# Editing a nanobody against a Bradyrhizobium DUF6894 protein

The starting design was a 126-residue nanobody (VHH), set against helix, strand and loop residues of a DUF6894 domain-containing protein from Bradyrhizobium. All structures and effects on binding described here were computed predictions, and none was measured.

Target sequence, possibly one domain of the protein: MPRFYFDYHDCNEVIIDDVGYDLSDRLAVRRLALESLGQAILDGASRNVLGQLAIEVRDAAGPVLRVSATIEMEEPRR

Starting nanobody: EVQLVESGGGLVQPGGSLRLSCAASGFLFHLFGMSWVRQAPGKGLEWIGRINVNGKTNYNPSLKSLVTISRDNSKNTLYLQMNSLRAEDTATYYCARPTYPGIGPSSDSIDDLAYWGQGTTVTVSS

Modelled complex:
Amino acid sequence: MPRFYFDYHDCNEVIIDDVGYDLSDRLAVRRLALESLGQAILDGASRNVLGQLAIEVRDAAGPVLRVSATIEMEEPRR
Amino acid sequence: EVQLVESGGGLVQPGGSLRLSCAASGFLFHLFGMSWVRQAPGKGLEWIGRINVNGKTNYNPSLKSLVTISRDNSKNTLYLQMNSLRAEDTATYYCARPTYPGIGPSSDSIDDLAYWGQGTTVTVSS
């Protein structure tokens, strides 16, 4: 079963996946990456995280997938 | 689908030790802080402690000498080691995951815990 590693990045934190997850298909990989990014966005809103948040997925051969979002907040003058 | 399954409960004599396990699936375990909570018969929920993504632990001060929380990300498993057990430690023990990934320190509140296991029962009896 293929093994995938999910690294997380935002402007303040980096969490490297040293262990990985055995996943049988690429739809599961995509779903986990996108769902985790979405939960990180929600966490960022409660903790006032702005800018880029990303999940980078790797396997034994190297990078496989990167999902990211950018949160910008602008308060118009007046 | 997020699933948390506790195991390792049972009957133990006073002064004994027990290690509980919590098998996690359906989410990226390494991105979440994890907590243990217990409920004694007829009582409310009591927070035991938390382990963060970096392995740092925080404990309920009244239980700190009794418990050790650890995690093994290679097995997607959370552990609770309990020592010197007493009759008052009889309870159902739950593992729980917060709503949000635990990138930094998180709350010591049960209110932030969104996903719970079914629980495993520990009975301390002579």

Residues are numbered sequentially along each chain, without an antibody numbering scheme.

All three binding loops touched the target. In CDR1, Leu28 lay against target Phe6, Tyr21 and Leu32, and the backbone of Phe29 hydrogen-bonded to target Tyr21. Binder His30 sat among target Phe6, Asp17 and Tyr21. Leu31 of CDR1 and Val53 of CDR2 both met target Ile15, while framework Ser74 touched target Val19. In CDR3, Tyr100 rested on target Leu42 and Asp43, Pro101 on target Gln39 and Ala40, and Ile103 on target Tyr8, Glu13 and Ile15.

## Round 1: Leu28Ile, Thr57Pro and Ile103Glu

The variant combining Leu28Ile, Thr57Pro and Ile103Glu was predicted to bind less strongly than the starting design, which remained the running best. It could not be placed reliably on the target, so its contacts were unknown.

The edits reshaped a hydrophobic CDR1 contact, put proline at a CDR2 position with no stable target contact, and introduced a negative charge where binder Ile103 had touched target Glu13. Any of these could have contributed.

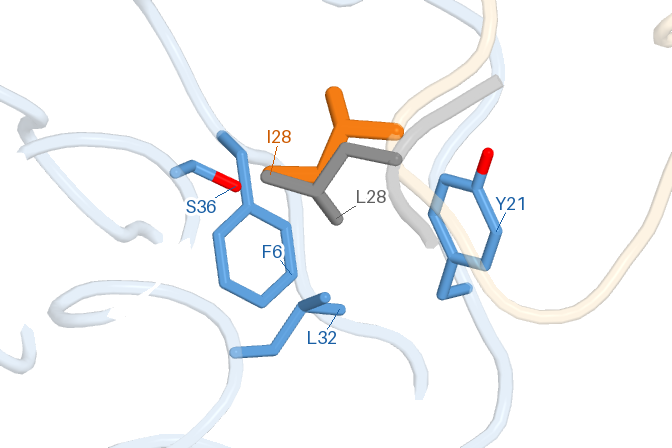
Leu28Ile, with the old side chain in gray, the new one in orange, and target Phe6, Tyr21, Leu32 and Ser36 in blue. Dashes in these pictures mark polar contacts in a single prediction; the discussion ignores those that don't recur across predictions.

## Round 2: Pro101Tyr

Pro101Tyr was modeled next, and it appeared to enhance binding, becoming the running best. Like the proline, the new CDR3 tyrosine lay against Gln39 and Ala40 of the target helix, while binder Tyr100 lost its contact with target Leu42.

The contacts alone did not explain the gain. A larger ring may have covered the helix better, or removing proline may have let the loop relax.

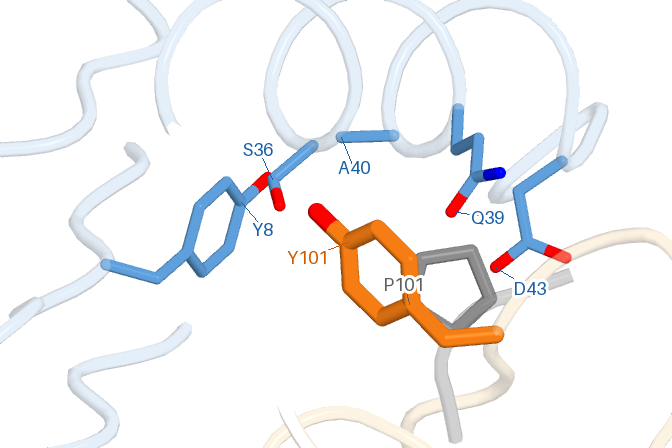
Pro101Tyr beside target Tyr8, Ser36, Gln39, Ala40 and Asp43.

## Round 3: Phe32Arg

The computed effect of Phe32Arg on binding was favorable, and the edit joined Pro101Tyr in the running best. The CDR1 phenylalanine had only grazed target Gln39. Arginine hydrogen-bonded to that residue and formed a salt bridge with target Asp43.

Arginine is long, positively charged and rich in hydrogen-bond donors, which plausibly suited an amide and a carboxylate lying a helical turn apart.

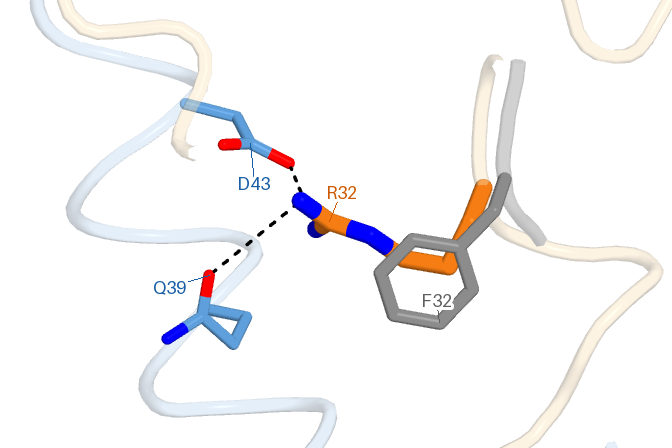
Phe32Arg with target Gln39 and Asp43.

## Round 4: Arg32Phe, Lys56Arg and Tyr100Ile

With Arg32Phe, Lys56Arg and Tyr100Ile together, the predicted interaction was weakened, and the variant was set aside. Binder Phe32 rested against target Gln39 without the arginine's hydrogen bond or salt bridge. Binder Ile100 merely brushed target Gln39 and Leu42, whereas the tyrosine had leaned on target Asp43. Position 56 in CDR2 made no lasting contact either way.

The nanobody also shifted on the target, and the loss could not be assigned to one edit.

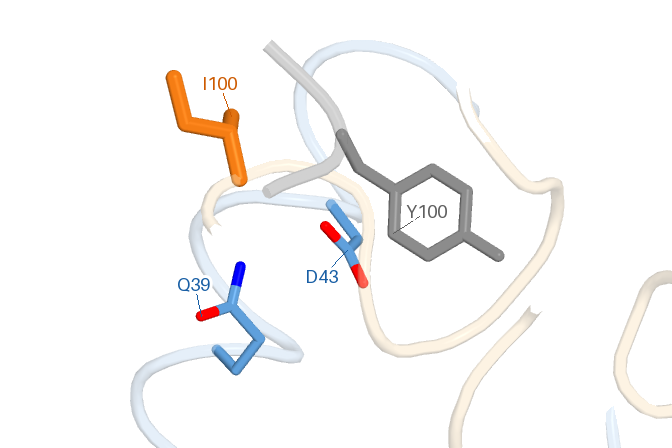
Tyr100Ile near target Gln39 and Asp43, with the old binder laid onto the new pose.

## Round 5: Tyr100Asp

The Tyr100Asp variant was expected to bind about as strongly as the running best and was not kept. The aspartate still touched target Asp43, bringing two negative charges close together. Elsewhere, binder Tyr101 gained a hydrogen bond to the backbone of target Ser36, and binder Ile103 picked up contact with target Ile15. These gains may have offset the repulsion.

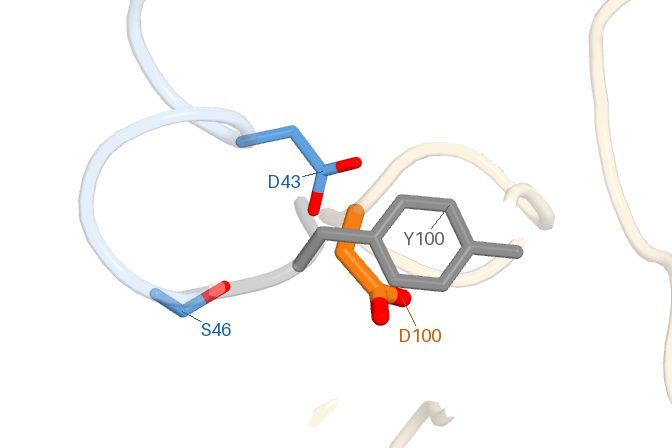
Tyr100Asp with target Asp43 and Ser46.

## Round 6: Leu28Ile

Modeled on its own, Leu28Ile appeared to impair binding severely, so the running best stood. Leucine had nestled against target Phe6, Tyr21 and Leu32, but with isoleucine no dependable binding arrangement emerged.

The two side chains share size and hydrophobicity, but isoleucine branches closer to the backbone, suggesting that this patch was sensitive to shape. The edit may therefore have contributed to the loss in round 1.

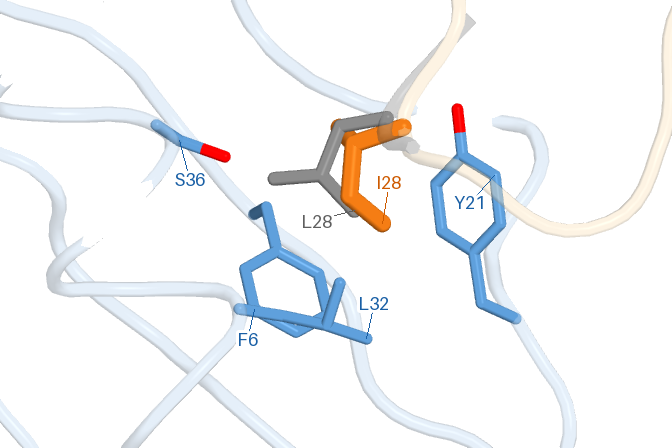
Leu28Ile among target Phe6, Tyr21, Leu32 and Ser36.

## Round 7: Tyr100Val

For Tyr100Val, the predicted effect was unfavorable, and the edit was dropped. The tyrosine's contact with target Asp43 gave way to packing against target Leu42 and a backbone hydrogen bond to target Gln39. Binder Arg32 also gained packing against that glutamine.

New contacts thus did not guarantee improvement. Both tyrosine and aspartate had stayed against target Asp43, so leaving that spot may have been the cost.

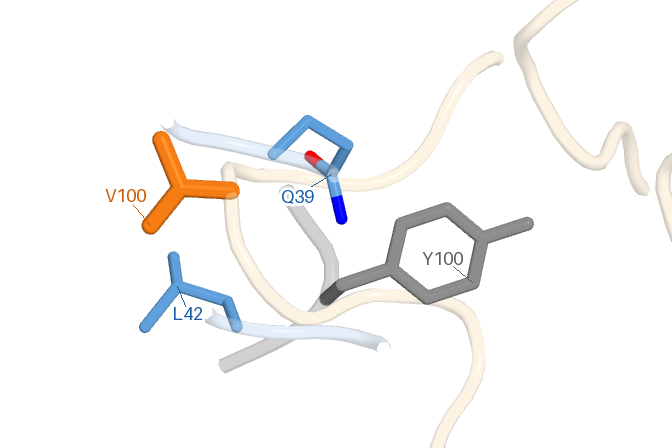
Tyr100Val near target Gln39 and Leu42, with the old binder laid onto the new pose.

## Round 8: His30Phe

In the His30Phe variant, the computed interaction was greatly weakened, and histidine stayed. It had packed against target Phe6, Asp17 and Tyr21, with hydrogen bonds to the Phe6 backbone and to Tyr21. The variant had no trustworthy placement.

Phenylalanine offers a flat ring too, but it is larger and lacks histidine's hydrogen-bonding nitrogens. The site probably depended on a compact ring able to make polar contacts.

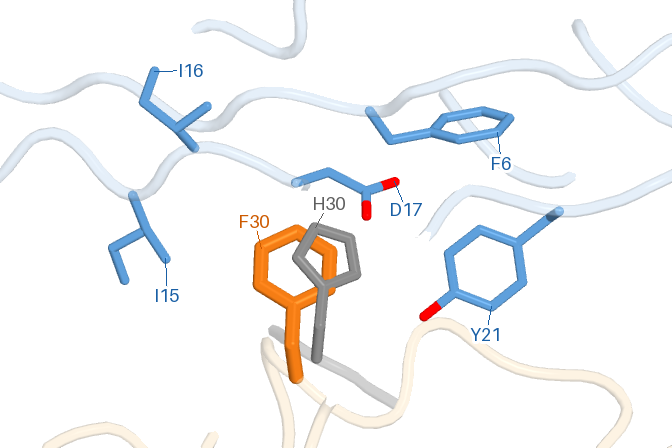
His30Phe with target Phe6, Ile15, Ile16, Asp17 and Tyr21.

## Round 9: Val53Leu

The Val53Leu variant was predicted to bind less strongly and was not carried forward. Both side chains met target Ile15 from CDR2, so the contacts gave no clear explanation. The longer leucine may have fitted less comfortably against the target strand.

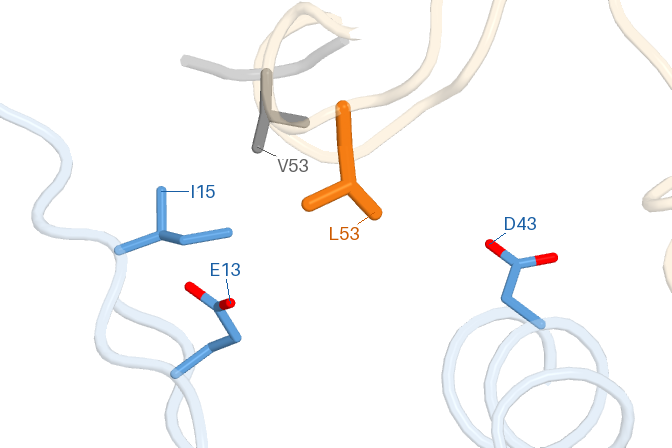
Val53Leu with target Glu13, Ile15 and Asp43.

## Round 10: Leu28Glu

When Leu28Glu was modeled, it appeared to impair binding sharply, leaving the running best unchanged. No convincing complex emerged.

Burying a carboxylate against target Phe6, Tyr21 and Leu32 would strip it of water without supplying an opposite charge. Together with round 6, this suggested that the patch needed both leucine's nonpolar character and its shape.

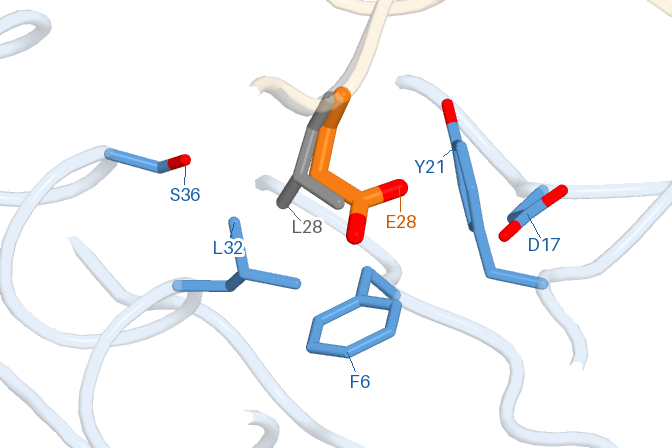
Leu28Glu near target Phe6, Asp17, Tyr21, Leu32 and Ser36, with the variant laid onto the earlier design's pose.

## Round 11: Phe29Ile

The computed effect of Phe29Ile was strongly unfavorable, and phenylalanine was retained. The backbone hydrogen bond to target Tyr21 survived, and binder Val2, Leu28 and Asn73 even gained contacts with target Gln39, Ser36 and Val19, respectively.

These contacts did not account for the loss. One possibility is that the phenylalanine ring supported CDR1 from within, positioning its neighbors.

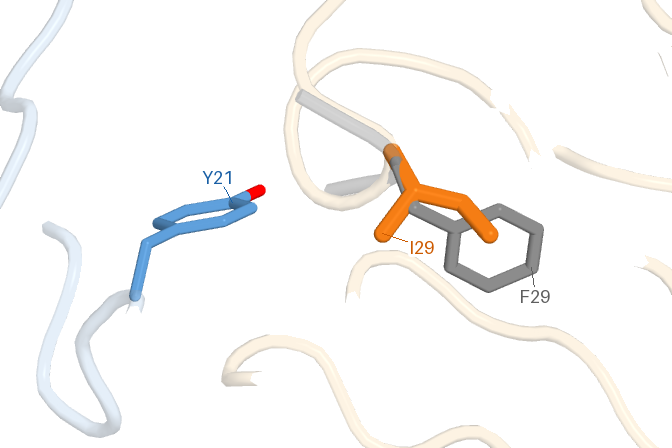
Phe29Ile beside target Tyr21.

## Round 12: Arg97Phe

In the Arg97Phe variant, the predicted interaction was roughly preserved, and the running best did not change. The arginine at the base of CDR3 had only skimmed target Gln39, and phenylalanine made no consistent contact. Binder Ile103 gained packing against target Ile15. At this stage, position 97 seemed to contribute little.

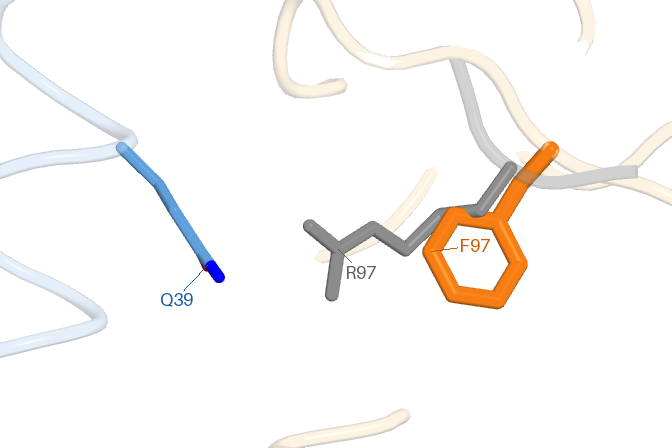
Arg97Phe with target Gln39.

## Round 13: Arg32Phe, Pro98Asp and Pro105Gly

The variant carrying Arg32Phe, Pro98Asp and Pro105Gly was predicted to bind far more strongly and became the running best, with Pro101Tyr retained. Binder position 32 traded its hydrogen bond and salt bridge for packing against target Gln39. CDR3 positions 98 and 105 had no stable target contact before or after.

The new contacts were largely elsewhere. Binder Leu28 reached target Ser36, while binder Tyr100 packed against target Tyr8 and hydrogen-bonded to target Ser36. Because proline restricts the backbone, replacing two of them may have let CDR3 settle differently, though no single edit could be credited. The salt bridge from round 3 was dispensable in this combination.

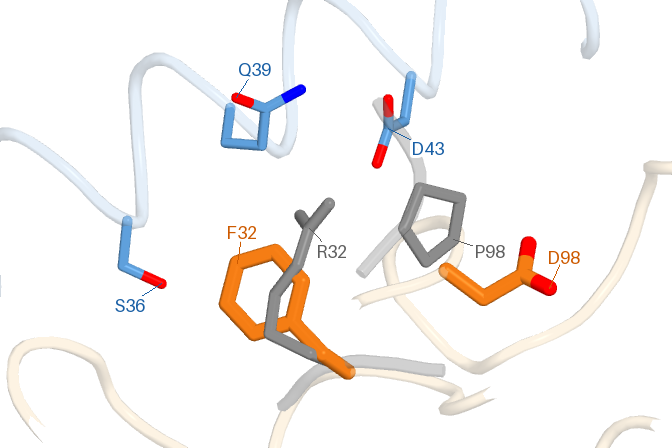
Arg32Phe and Pro98Asp with target Ser36, Gln39 and Asp43.

## Round 14: Tyr101Lys

As modeled, Tyr101Lys appeared to leave binding essentially unaffected, and it was not adopted. By now the tyrosine had different partners from those in round 2: it hydrogen-bonded to target Tyr8 and Asp10 and lay against target Tyr8, Glu13, Ile15 and Arg47.

Lysine kept the packing with target Tyr8, Glu13 and Ile15 and formed salt bridges with target Asp10 and Glu13. Its hydrocarbon stem and charged tip apparently made a fair exchange for the ring and hydroxyl.

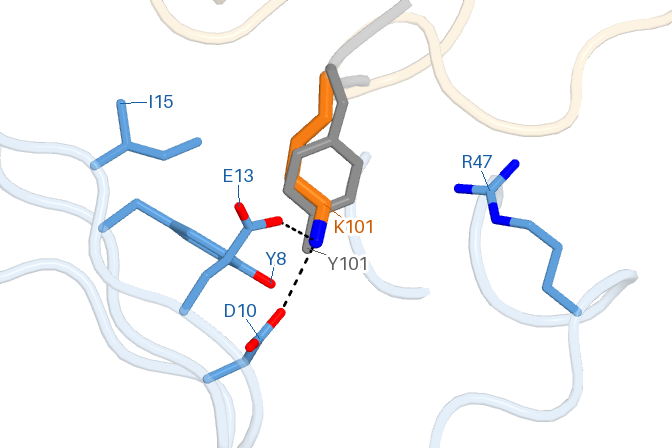
Tyr101Lys among target Tyr8, Asp10, Glu13, Ile15 and Arg47.

## Round 15: Thr99Ser

The predicted effect of Thr99Ser was about neutral, so threonine stayed. Both residues made only glancing contact from CDR3 with target Asp43, suggesting that threonine's extra methyl group mattered little.

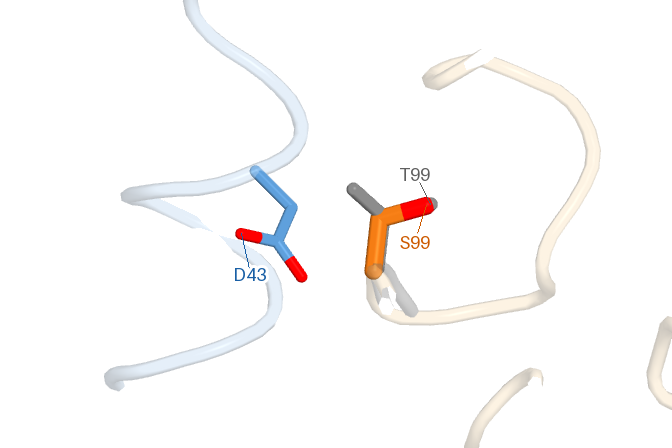
Thr99Ser beside target Asp43.

## Round 16: Tyr100Ile

In the Tyr100Ile variant, the computed interaction was strengthened, and the edit entered the running best. Tyrosine had touched target Tyr8, Ser36, Gln39, Ala40 and Asp43. Isoleucine kept the packing with target Tyr8 and Ala40 and the backbone hydrogen bond to target Asp43, but gave up the hydrogen bond to target Ser36. Binder Leu28 also lost contact with that serine, and binder Tyr101 stopped packing against target Tyr8.

The lost contacts did not explain the gain, although a compact hydrophobic side chain may have fitted better between target Tyr8 and Ala40. The same edit had been part of a losing variant in round 4, and the similar valine had lost in round 7. Both preceded the edits of round 13, so the preference probably depended on the surrounding loop.

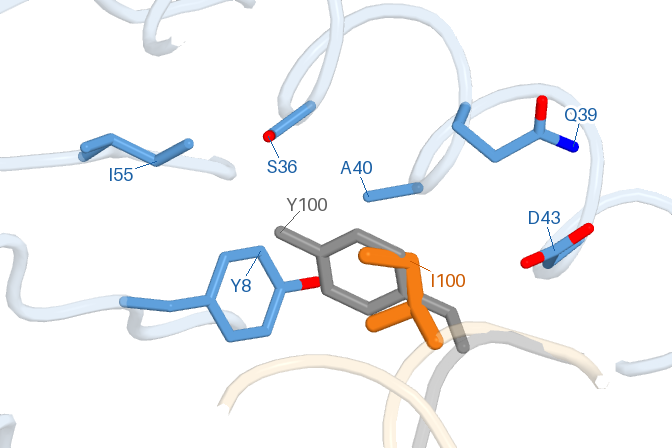
Tyr100Ile with target Tyr8, Ser36, Gln39, Ala40, Asp43 and Ile55.

## The final design

The best design overall came from round 16 and differed from the start by Pro98Asp, Tyr100Ile, Pro101Tyr and Pro105Gly, all in CDR3. It was predicted to bind far better than the starting design, with a confidently modeled interface.

Final nanobody: EVQLVESGGGLVQPGGSLRLSCAASGFLFHLFGMSWVRQAPGKGLEWIGRINVNGKTNYNPSLKSLVTISRDNSKNTLYLQMNSLRAEDTATYYCARDTIYGIGGSSDSIDDLAYWGQGTTVTVSS

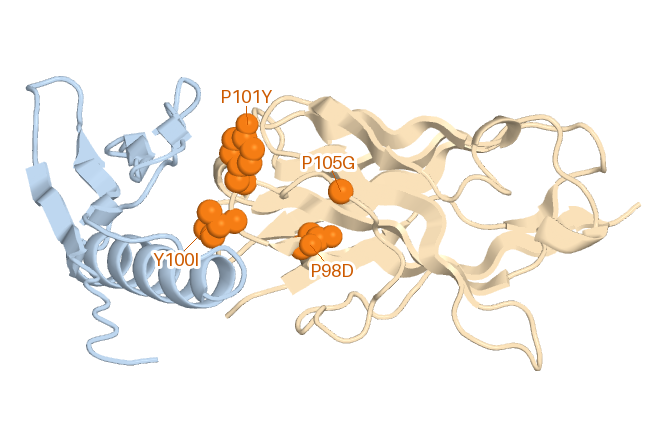
The final complex, with the target in pale blue, the binder in pale orange, and side chains that differ from the start as orange spheres.

## What this target wants from a binder

The predictions favored an intact CDR1 anchor around target Phe6 and Tyr21: leucine at binder position 28, phenylalanine at 29 and a hydrogen-bonding histidine at 30. Against target Ile15, they preferred valine to leucine at binder position 53. Binder Leu31 also covered this strand but was never varied.

In CDR3, they favored Asp98 and Gly105 in place of prolines, tested only together with the return to Phe32. In that setting, binder position 100 did better with isoleucine against target Tyr8 and Ala40. Binder position 101 accepted tyrosine or lysine near target Glu13 and Ile15, and binder position 99 accepted threonine or serine. Binder Arg32, paired with target Gln39 and Asp43, helped the earlier design but was absent from the best one.

The predictions argued most strongly against isoleucine at binder position 28 or 29, a negative charge at 28, and phenylalanine at 30. Even edits that look conservative were costly in this stretch of CDR1.